The target was a rhodanese-related sulfurtransferase from Candidatus Nanohaloarchaeota, possibly a single domain of it.

Target sequence: MDTITTEELQQLKDSGKPFRLVDVLSIDHFQEEHIQGAVNLPLSDIASEAMDRFDMNDEIIVYCKDKECSASPKAAAKLESIGFQNVKDYEEGLKGWKNAGKPTES

Starting minibinder sequence: DNHVSPRMTRNLIKLLERWAKVEDEEKTAIMLKDILEVLERLYRYTESEEVKRLIEQIVFYGEKYLETRDEKILKIVKELSAKLVEVLKAQ

Folding the sequences together gives this model.
Amino acid sequence: MDTITTEELQQLKDSGKPFRLVDVLSIDHFQEEHIQGAVNLPLSDIASEAMDRFDMNDEIIVYCKDKECSASPKAAAKLESIGFQNVKDYEEGLKGWKNAGKPTES
Amino acid sequence: DNHVSPRMTRNLIKLLERWAKVEDEEKTAIMLKDILEVLERLYRYTESEEVKRLIEQIVFYGEKYLETRDEKILKIVKELSAKLVEVLKAQ
């Protein structure tokens, strides 16, 4: 399973290349605060909803709260198991993004 | 009424076609478990009786394969899956 660093995610955002930034926590956590440009797809809903929302070849970056959060590596594995070809885990998550001084929204 | 998107259909076809080519037994089983979960969603929303019947058969034999690892049953599941792909492509 591939990972992406804060610097690499920033470079991807700056590039203008299309990608999907996916917050895999609950809608309540997402509404409270999420990385700028993220959409919400909770881990528990991936099997039922991901195929409606994304194409198999979309570049997808998943994240959750921080490095201790296991939801994002589990989400990446689930997406890969159902056929998504370009999945990366942003392990530092919302906390790492904020610690780097980067923008969030609510 | 119709909650099955063309994107979901397209993605499911790709998954089933890739699964048909898998030769590793453990990967076959892992992917099949996820396929059955996706098919349960399609079952709820499809209005096609033919698709519903195919899903019922795939789920029945697929669960039997996962319990027994019987290669004869796997062949049946893969044949039914290929037929589902044909039906989905024809709409």

All structures and binding outcomes described here were predicted by computation, and none was measured in an assay.

## Trial 1: Position 12

With the starting design as the reference, replacing Leu12 with Val in the binder's first helix left predicted binding essentially unchanged. Both side chains only grazed target Met51, so the shorter one probably had little contact to lose. The reference was kept.

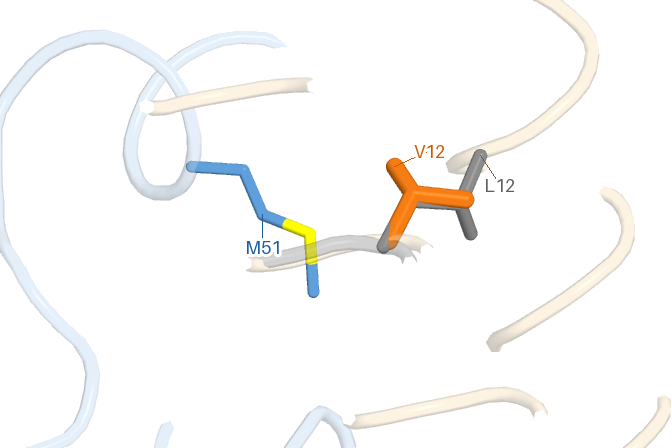
Binder Leu12 to Val beside target Met51, with the old side chain in gray, the new one in orange and the target in blue. Only one of the repeated predictions is pictured each time, with dashes for its possible hydrogen bonds; the text counts only contacts that most of the models share.

## Trial 2: Positions 14, 18 and 37

A variant combining Lys14 to Arg, Arg18 to Ala and Glu37 to Gln was predicted to bind more weakly, and could not be placed reliably on the target. In the reference, Lys14 brushed target Met56 and Arg18 hydrogen-bonded to the backbone of target Gly83. Glu37, in the second helix, lay against target Ala47 and formed a salt bridge with target Lys78. Alanine has no side-chain donor and glutamine no charge, so either loss may have contributed.

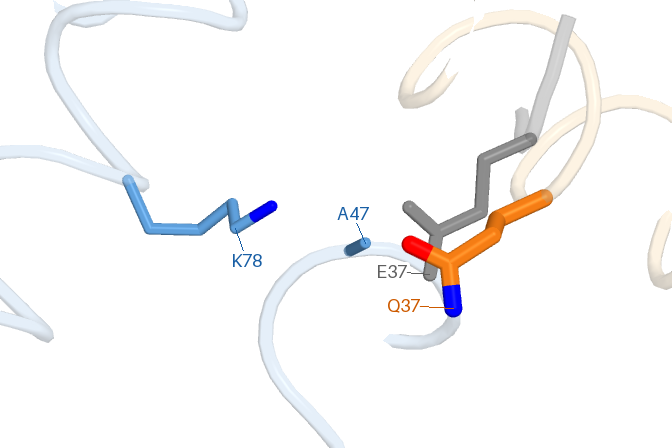
Binder Glu37 to Gln near target Ala47 and Lys78.

## Trial 3: Positions 11 and 37

Changing Asn11 to His and Glu37 to Tyr gave what was expected to be a much weaker binder, with no dependable binding position. Asn11, in the first helix, had hydrogen-bonded to the backbone of target Met51 and Phe54 while nestling against Met51 and Met56. Backbone groups offer little freedom to adjust, so a histidine ring might not reproduce the amide's geometry. Tyrosine also removed the charge that had paired with target Lys78.

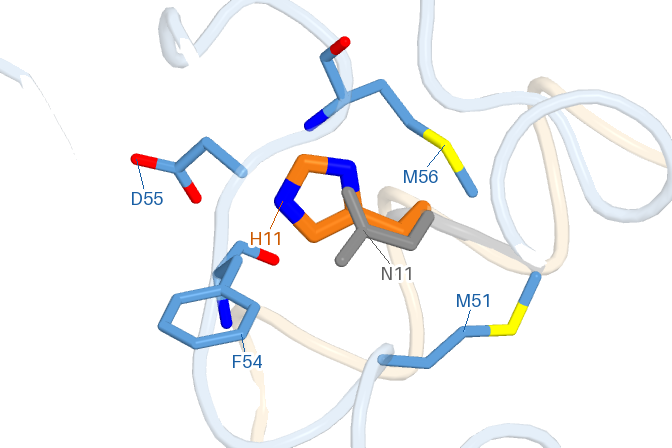
Binder Asn11 to His, laid onto the reference pose, near target Met51, Phe54, Asp55 and Met56.

## Trial 4: Positions 11 and 37 again

Asn11 to His was next paired with Glu37 to Gln, and the variant was predicted to bind far more weakly. Its placement was again uncertain. Glutamine is close to glutamate in size, so tyrosine's bulk was not needed for a large loss. Suspicion fell on the histidine, although both variants also gave up the salt bridge to target Lys78.

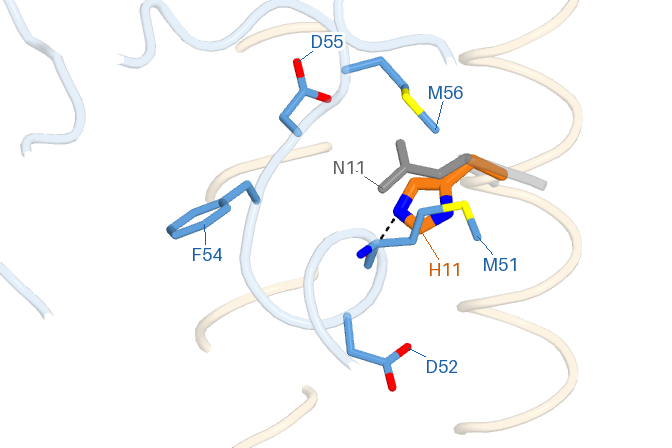
Binder Asn11 to His among target Met51, Asp52, Phe54, Asp55 and Met56.

## Trial 5: Positions 11 and 18

Together, Asn11 to Trp and Arg18 to Ile greatly weakened predicted binding and left no credible arrangement of the complex. Tryptophan was probably too large for the space asparagine had occupied against target Met51 and Met56. Isoleucine could not supply arginine's hydrogen bond to target Gly83, and the two effects were not separated.

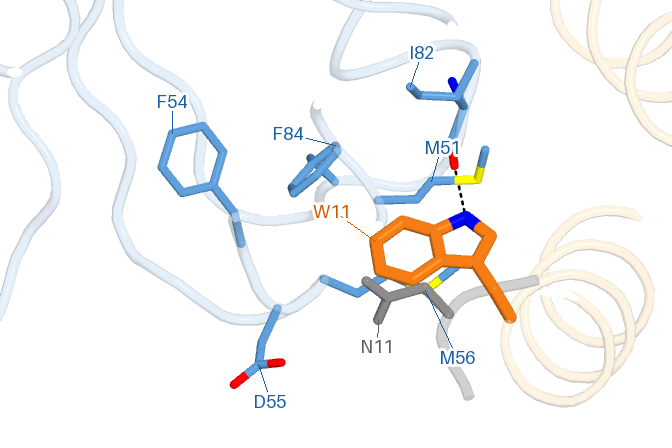
Binder Asn11 to Trp with target Met51, Phe54, Asp55, Met56, Ile82 and Phe84.

## Trial 6: Positions 7, 34 and 37

The replacements Arg7 to Asp, Asp34 to Thr and Glu37 to Tyr were expected to make a far weaker binder, whose position on the target was unresolved. Arg7, in the first helix, had hydrogen-bonded to the backbone of target Asp52 and Arg53, rested against Arg53 and Phe54, and formed a salt bridge with Asp55. A short, acidic side chain would lack that reach and might repel the target's aspartates. The other replacements removed both binder charges that had paired with target Lys78.

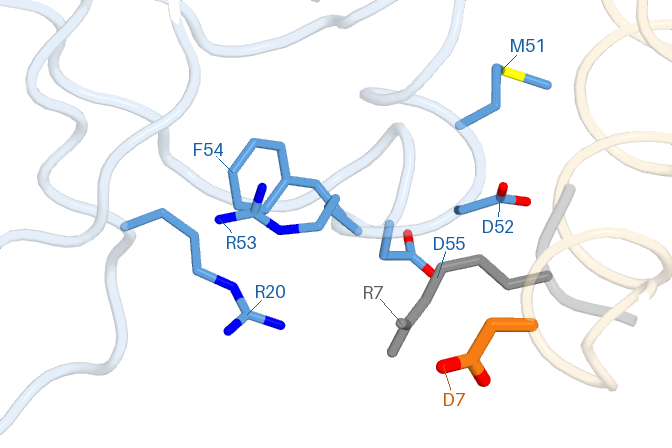
Binder Arg7 to Asp near target Arg20 and the stretch from Met51 to Asp55.

## Trial 7: Position 11

On its own, Asn11 to Arg was predicted to make the design bind much more weakly, with no trustworthy fit to the target. This isolated position 11 as sensitive. Arginine has hydrogen-bond donors to spare, but carries them on a long, charged side chain. The site apparently required a compact group at the right distance from the backbone of target Met51 and Phe54.

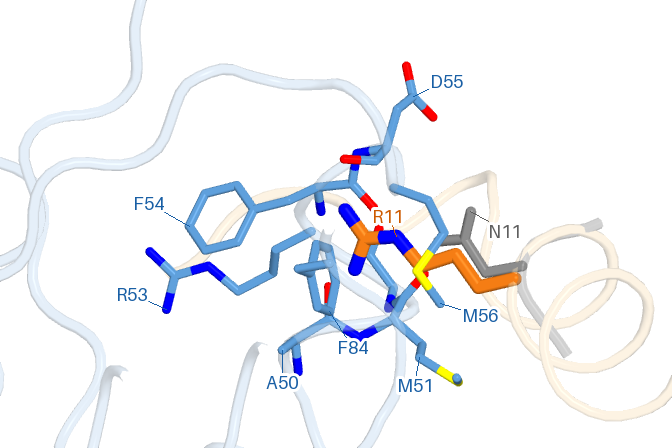
Binder Asn11 to Arg, laid onto the reference pose, with target Ala50 through Met56 and Phe84.

## Trial 8: Position 10

After Arg10 to Tyr in the first helix, the design was expected to bind about as well as the reference, which was retained. The salt bridge to target Asp55 disappeared, and tyrosine made no lasting contact in its place. That bridge seemed dispensable, perhaps because binder Arg7 paired with the same aspartate.

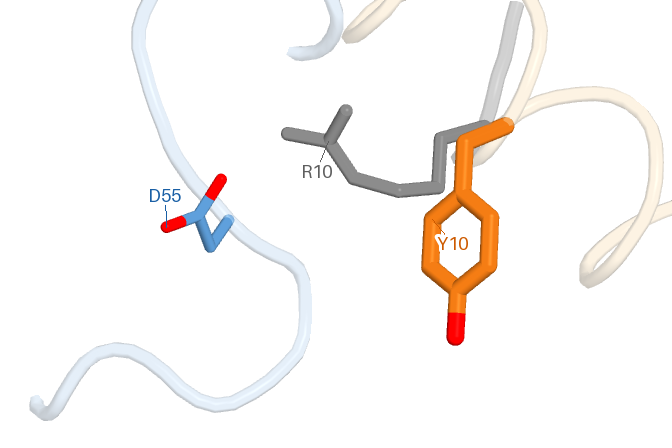
Binder Arg10 to Tyr beside target Asp55.

## Trial 9: Positions 7 and 10

Arg7 to Gln combined with Arg10 to His was predicted to bind far more weakly, and no binding arrangement was well supported. Both arginines that had paired with target Asp55 were now gone. Since position 10 had tolerated tyrosine, the loss of Arg7 and its backbone hydrogen bonds was the likelier cause, though it was not tested alone.

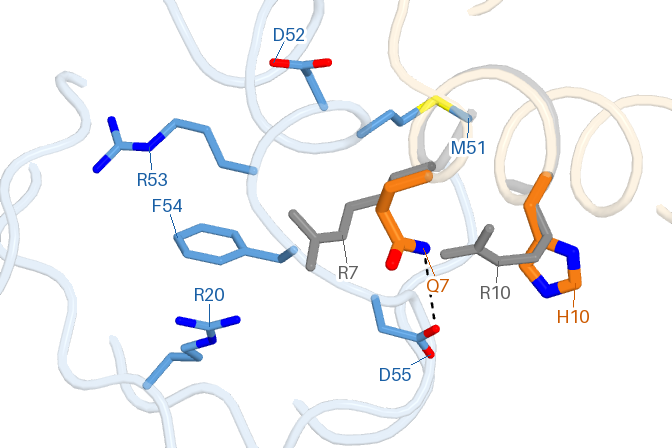
Binder Arg7 to Gln and Arg10 to His near target Arg20 and Met51 through Asp55.

## Trial 10: Position 38

Val38 to Phe, in the second helix, yielded a design expected to be a weaker binder, and its docking was uncertain. Valine had sat against target Met51. Phenylalanine is also hydrophobic, but its ring may have crowded the methionine and held the helix away from the target.

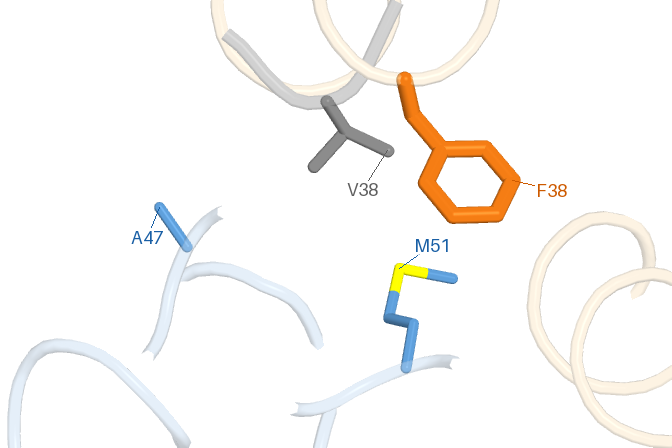
Binder Val38 to Phe near target Ala47 and Met51.

## Trial 11: Positions 15, 18 and 34

With Leu15 to Met, Arg18 to Tyr and Asp34 to Tyr, the design was predicted to bind more tightly and became the reference. Asp34, in the second helix, had touched target Lys78 and Ile82, with a salt bridge to the lysine and a hydrogen bond to Ser81. Tyr34 instead lay against target Ala47, Met51 and Ile82 and hydrogen-bonded to the Ala47 backbone. In the first helix, Met15 kept leucine's contact with target Met51 but not with Ile82, while Tyr18 gave up the bond to target Gly83 and only skimmed Gln85.

Elsewhere, binder Lys14 settled against target Met56. Binder Ser5 lost its hydrogen bond to target Asp52, and binder Met8 and Glu37 drew back from target Met51 and Ala47, respectively. Covering a hydrophobic patch with an aromatic ring may have outweighed these losses, but no single replacement could be credited.

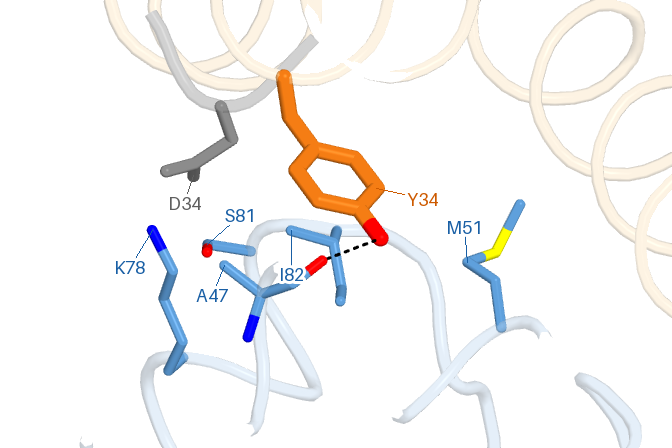
Binder Asp34 to Tyr with target Ala47, Met51, Lys78, Ser81 and Ile82.

## Trial 12: Position 38 again

Val38 to Ala was expected to give a stronger binder, and it was carried forward into the reference. Valine no longer had a stable target contact after the preceding changes, whereas alanine reached target Met51. Binder Met15 gained contacts with target Met56 and Ile82. Binder Tyr34 gained target Ser81, while losing Met51 and its hydrogen bond to Ala47. A smaller side chain probably let the helices settle more snugly, consistent with the predicted cost of phenylalanine here.

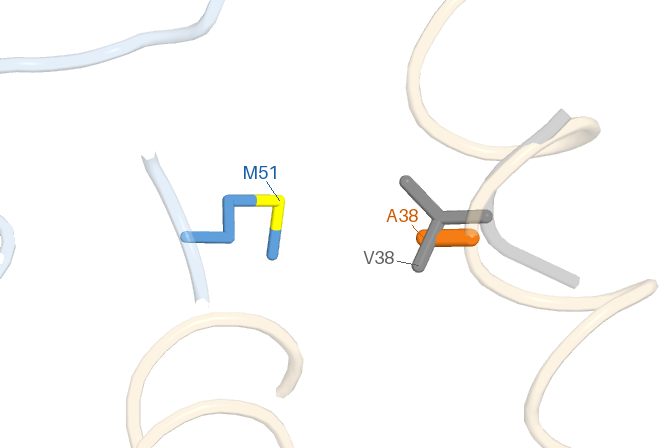
Binder Val38 to Ala beside target Met51.

## Trial 13: Positions 10 and 34

Predicted binding weakened when Arg10 to Ser was combined with Tyr34 to Phe. Serine lost the salt bridge to target Asp55, and phenylalanine kept target Ser81 and Ile82 but lost Ala47. Binder Lys14 paired with target Asp55, yet binder Arg7 lost its own bridge to it, and binder Asn11 and Ala38 no longer pressed against target Met51. Given the earlier tolerance at position 10, the tyrosine hydroxyl may have mattered, although it made no steady hydrogen bond to the target in this reference.

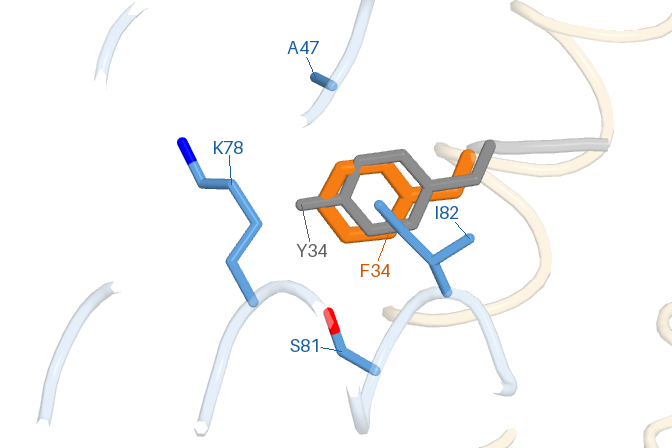
Binder Tyr34 to Phe near target Ala47, Lys78, Ser81 and Ile82.

## Trial 14: Positions 8, 11 and 18

A design carrying Met8 to His, Asn11 to Met and Tyr18 to Leu was predicted to bind much more weakly and had no convincing position on the target. Met8 and Tyr18 had made only marginal contacts, whereas Asn11 now hydrogen-bonded to the backbone of target Met56 as well as Met51 and Phe54. Methionine's side chain could not stand in for that amide, which made it the most plausible source of the loss.

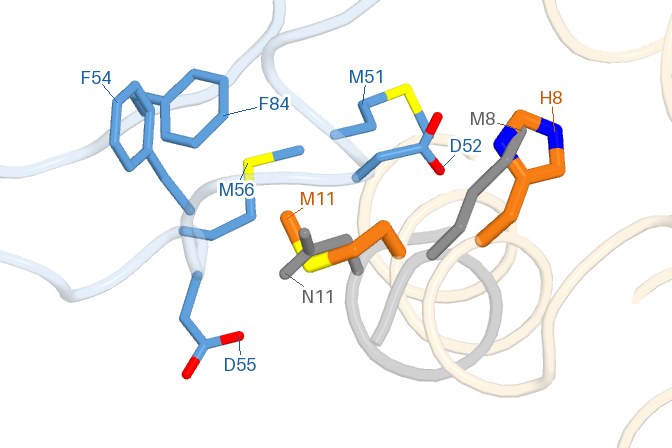
Binder Asn11 to Met and Met8 to His with target Met51, Asp52, Phe54, Asp55, Met56 and Phe84.

## Trial 15: Positions 5 and 7

Ser5 to Thr with Arg7 to Glu was expected to produce a far weaker binder, again without a reliable placement. Ser5, in the loop before the first helix, had only a fleeting contact with target Asp52. Glutamate at position 7 could neither donate arginine's backbone hydrogen bonds nor pair with target Asp55. Arg7 lay near the like-charged target Arg20, but its favorable contacts apparently counted for more than that repulsion.

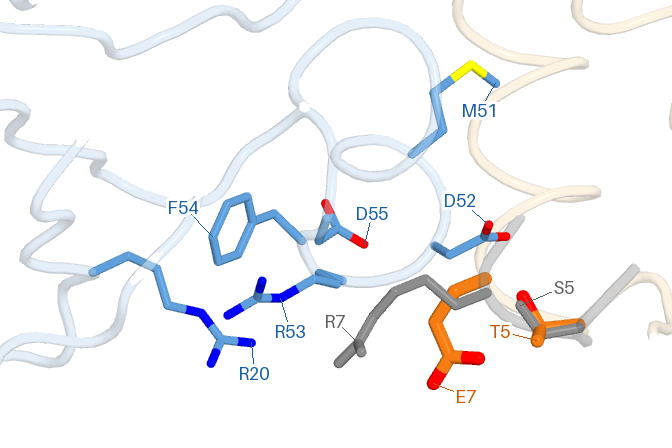
Binder Arg7 to Glu and Ser5 to Thr near target Arg20 and Met51 through Asp55.

## Trial 16: Positions 8 and 40

The variant with Met8 to Phe and Glu40 to Arg was predicted to bind more tightly, and both replacements entered the reference. Met8, in the first helix, had only grazed target Met51 and Asp52, while Phe8 sat firmly against Met51. An aromatic face is a good partner for methionine and offered the most direct explanation. Neither residue at position 40, in the second helix, held a target contact, though an indirect effect of the charge reversal remained possible.

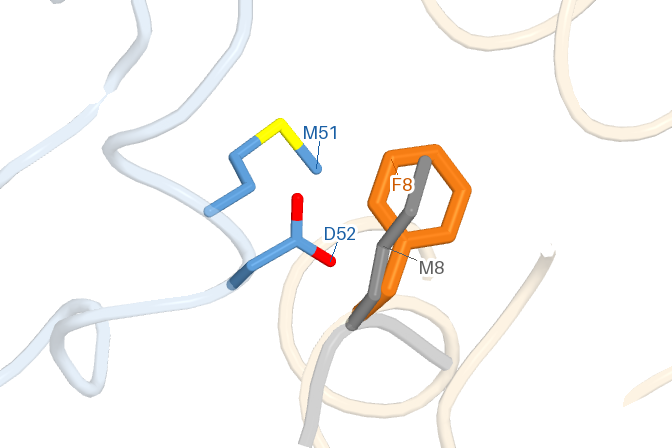
Binder Met8 to Phe beside target Met51 and Asp52.

## Trial 17: Positions 10, 15 and 38

Arg10 to Tyr, Met15 to Lys and Ala38 to Leu together brought a large drop in expected binding, leaving the complex poorly defined. Arg10 was by now only loosely in touch with target Asp55. Met15, however, lay against target Met51, Met56 and Ile82, where lysine would put a charge on a hydrophobic surface. Leucine also restored bulk near target Met51, so either of the last two replacements could have been responsible.

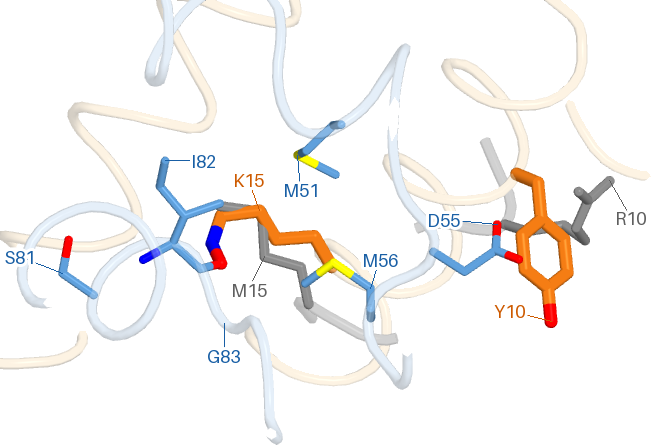
Binder Met15 to Lys and Arg10 to Tyr with target Met51, Asp55, Met56, Ser81, Ile82 and Gly83.

## Trial 18: Position 12 again

Leu12 to Ile was predicted to bind about as tightly as the reference, which was kept. Isoleucine, like leucine and valine, made only glancing contact with target Met51. Binder Tyr34 lost a contact with target Lys78 at no evident cost.

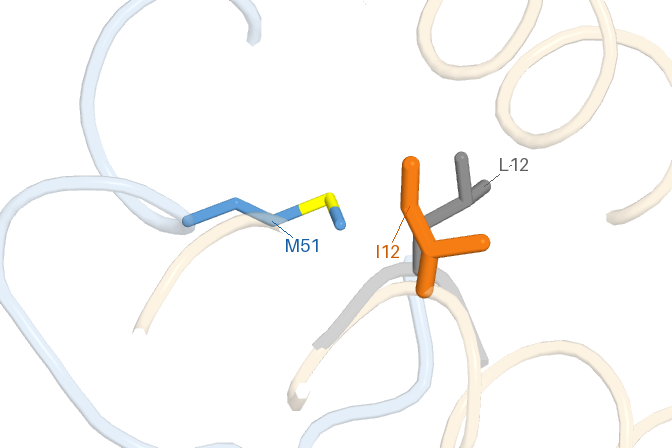
Binder Leu12 to Ile beside target Met51.

## The final design

The best design came from trial 16 and was expected to be a much stronger binder than the starting one, with a confidently modelled interface. It carried Phe8, Met15, Tyr18, Tyr34, Ala38 and Arg40.

Final sequence: DNHVSPRFTRNLIKMLEYWAKVEDEEKTAIMLKYILEALRRLYRYTESEEVKRLIEQIVFYGEKYLETRDEKILKIVKELSAKLVEVLKAQ

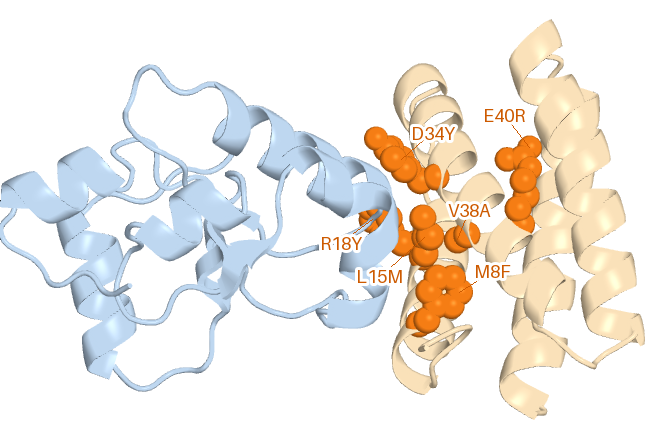
The final complex, with the target in pale blue, the binder in pale orange and the side chains that differ from the start as orange spheres.

The predictions favored a binder that combined precise hydrogen bonds to the target backbone from Met51 to Met56 with hydrophobic cover for target Met51, Met56 and Ile82. Binder Asn11 and Arg7 supplied those bonds, the first through a compact amide and the second through a long, positive side chain that also reached target Asp55. Every variant lacking either was predicted to bind far more weakly, although only position 11 was changed alone.

The hydrophobic patch was best served by aromatic residues at binder positions 8 and 34, a flexible nonpolar residue at 15 and a small one at 38. Of these, only Ala38 was shown individually to improve predicted binding. Around them, binder Lys14 rested against target Met56, Tyr18 met target Gln85, and Arg41 formed a salt bridge with target Asp52. Position 12 accepted similar aliphatic residues, and position 10 tolerated tyrosine in the starting design.

The predictions argued against larger side chains at position 11, acidic or neutral substitutes for Arg7, bulk at position 38 and, less certainly, a charge at position 15.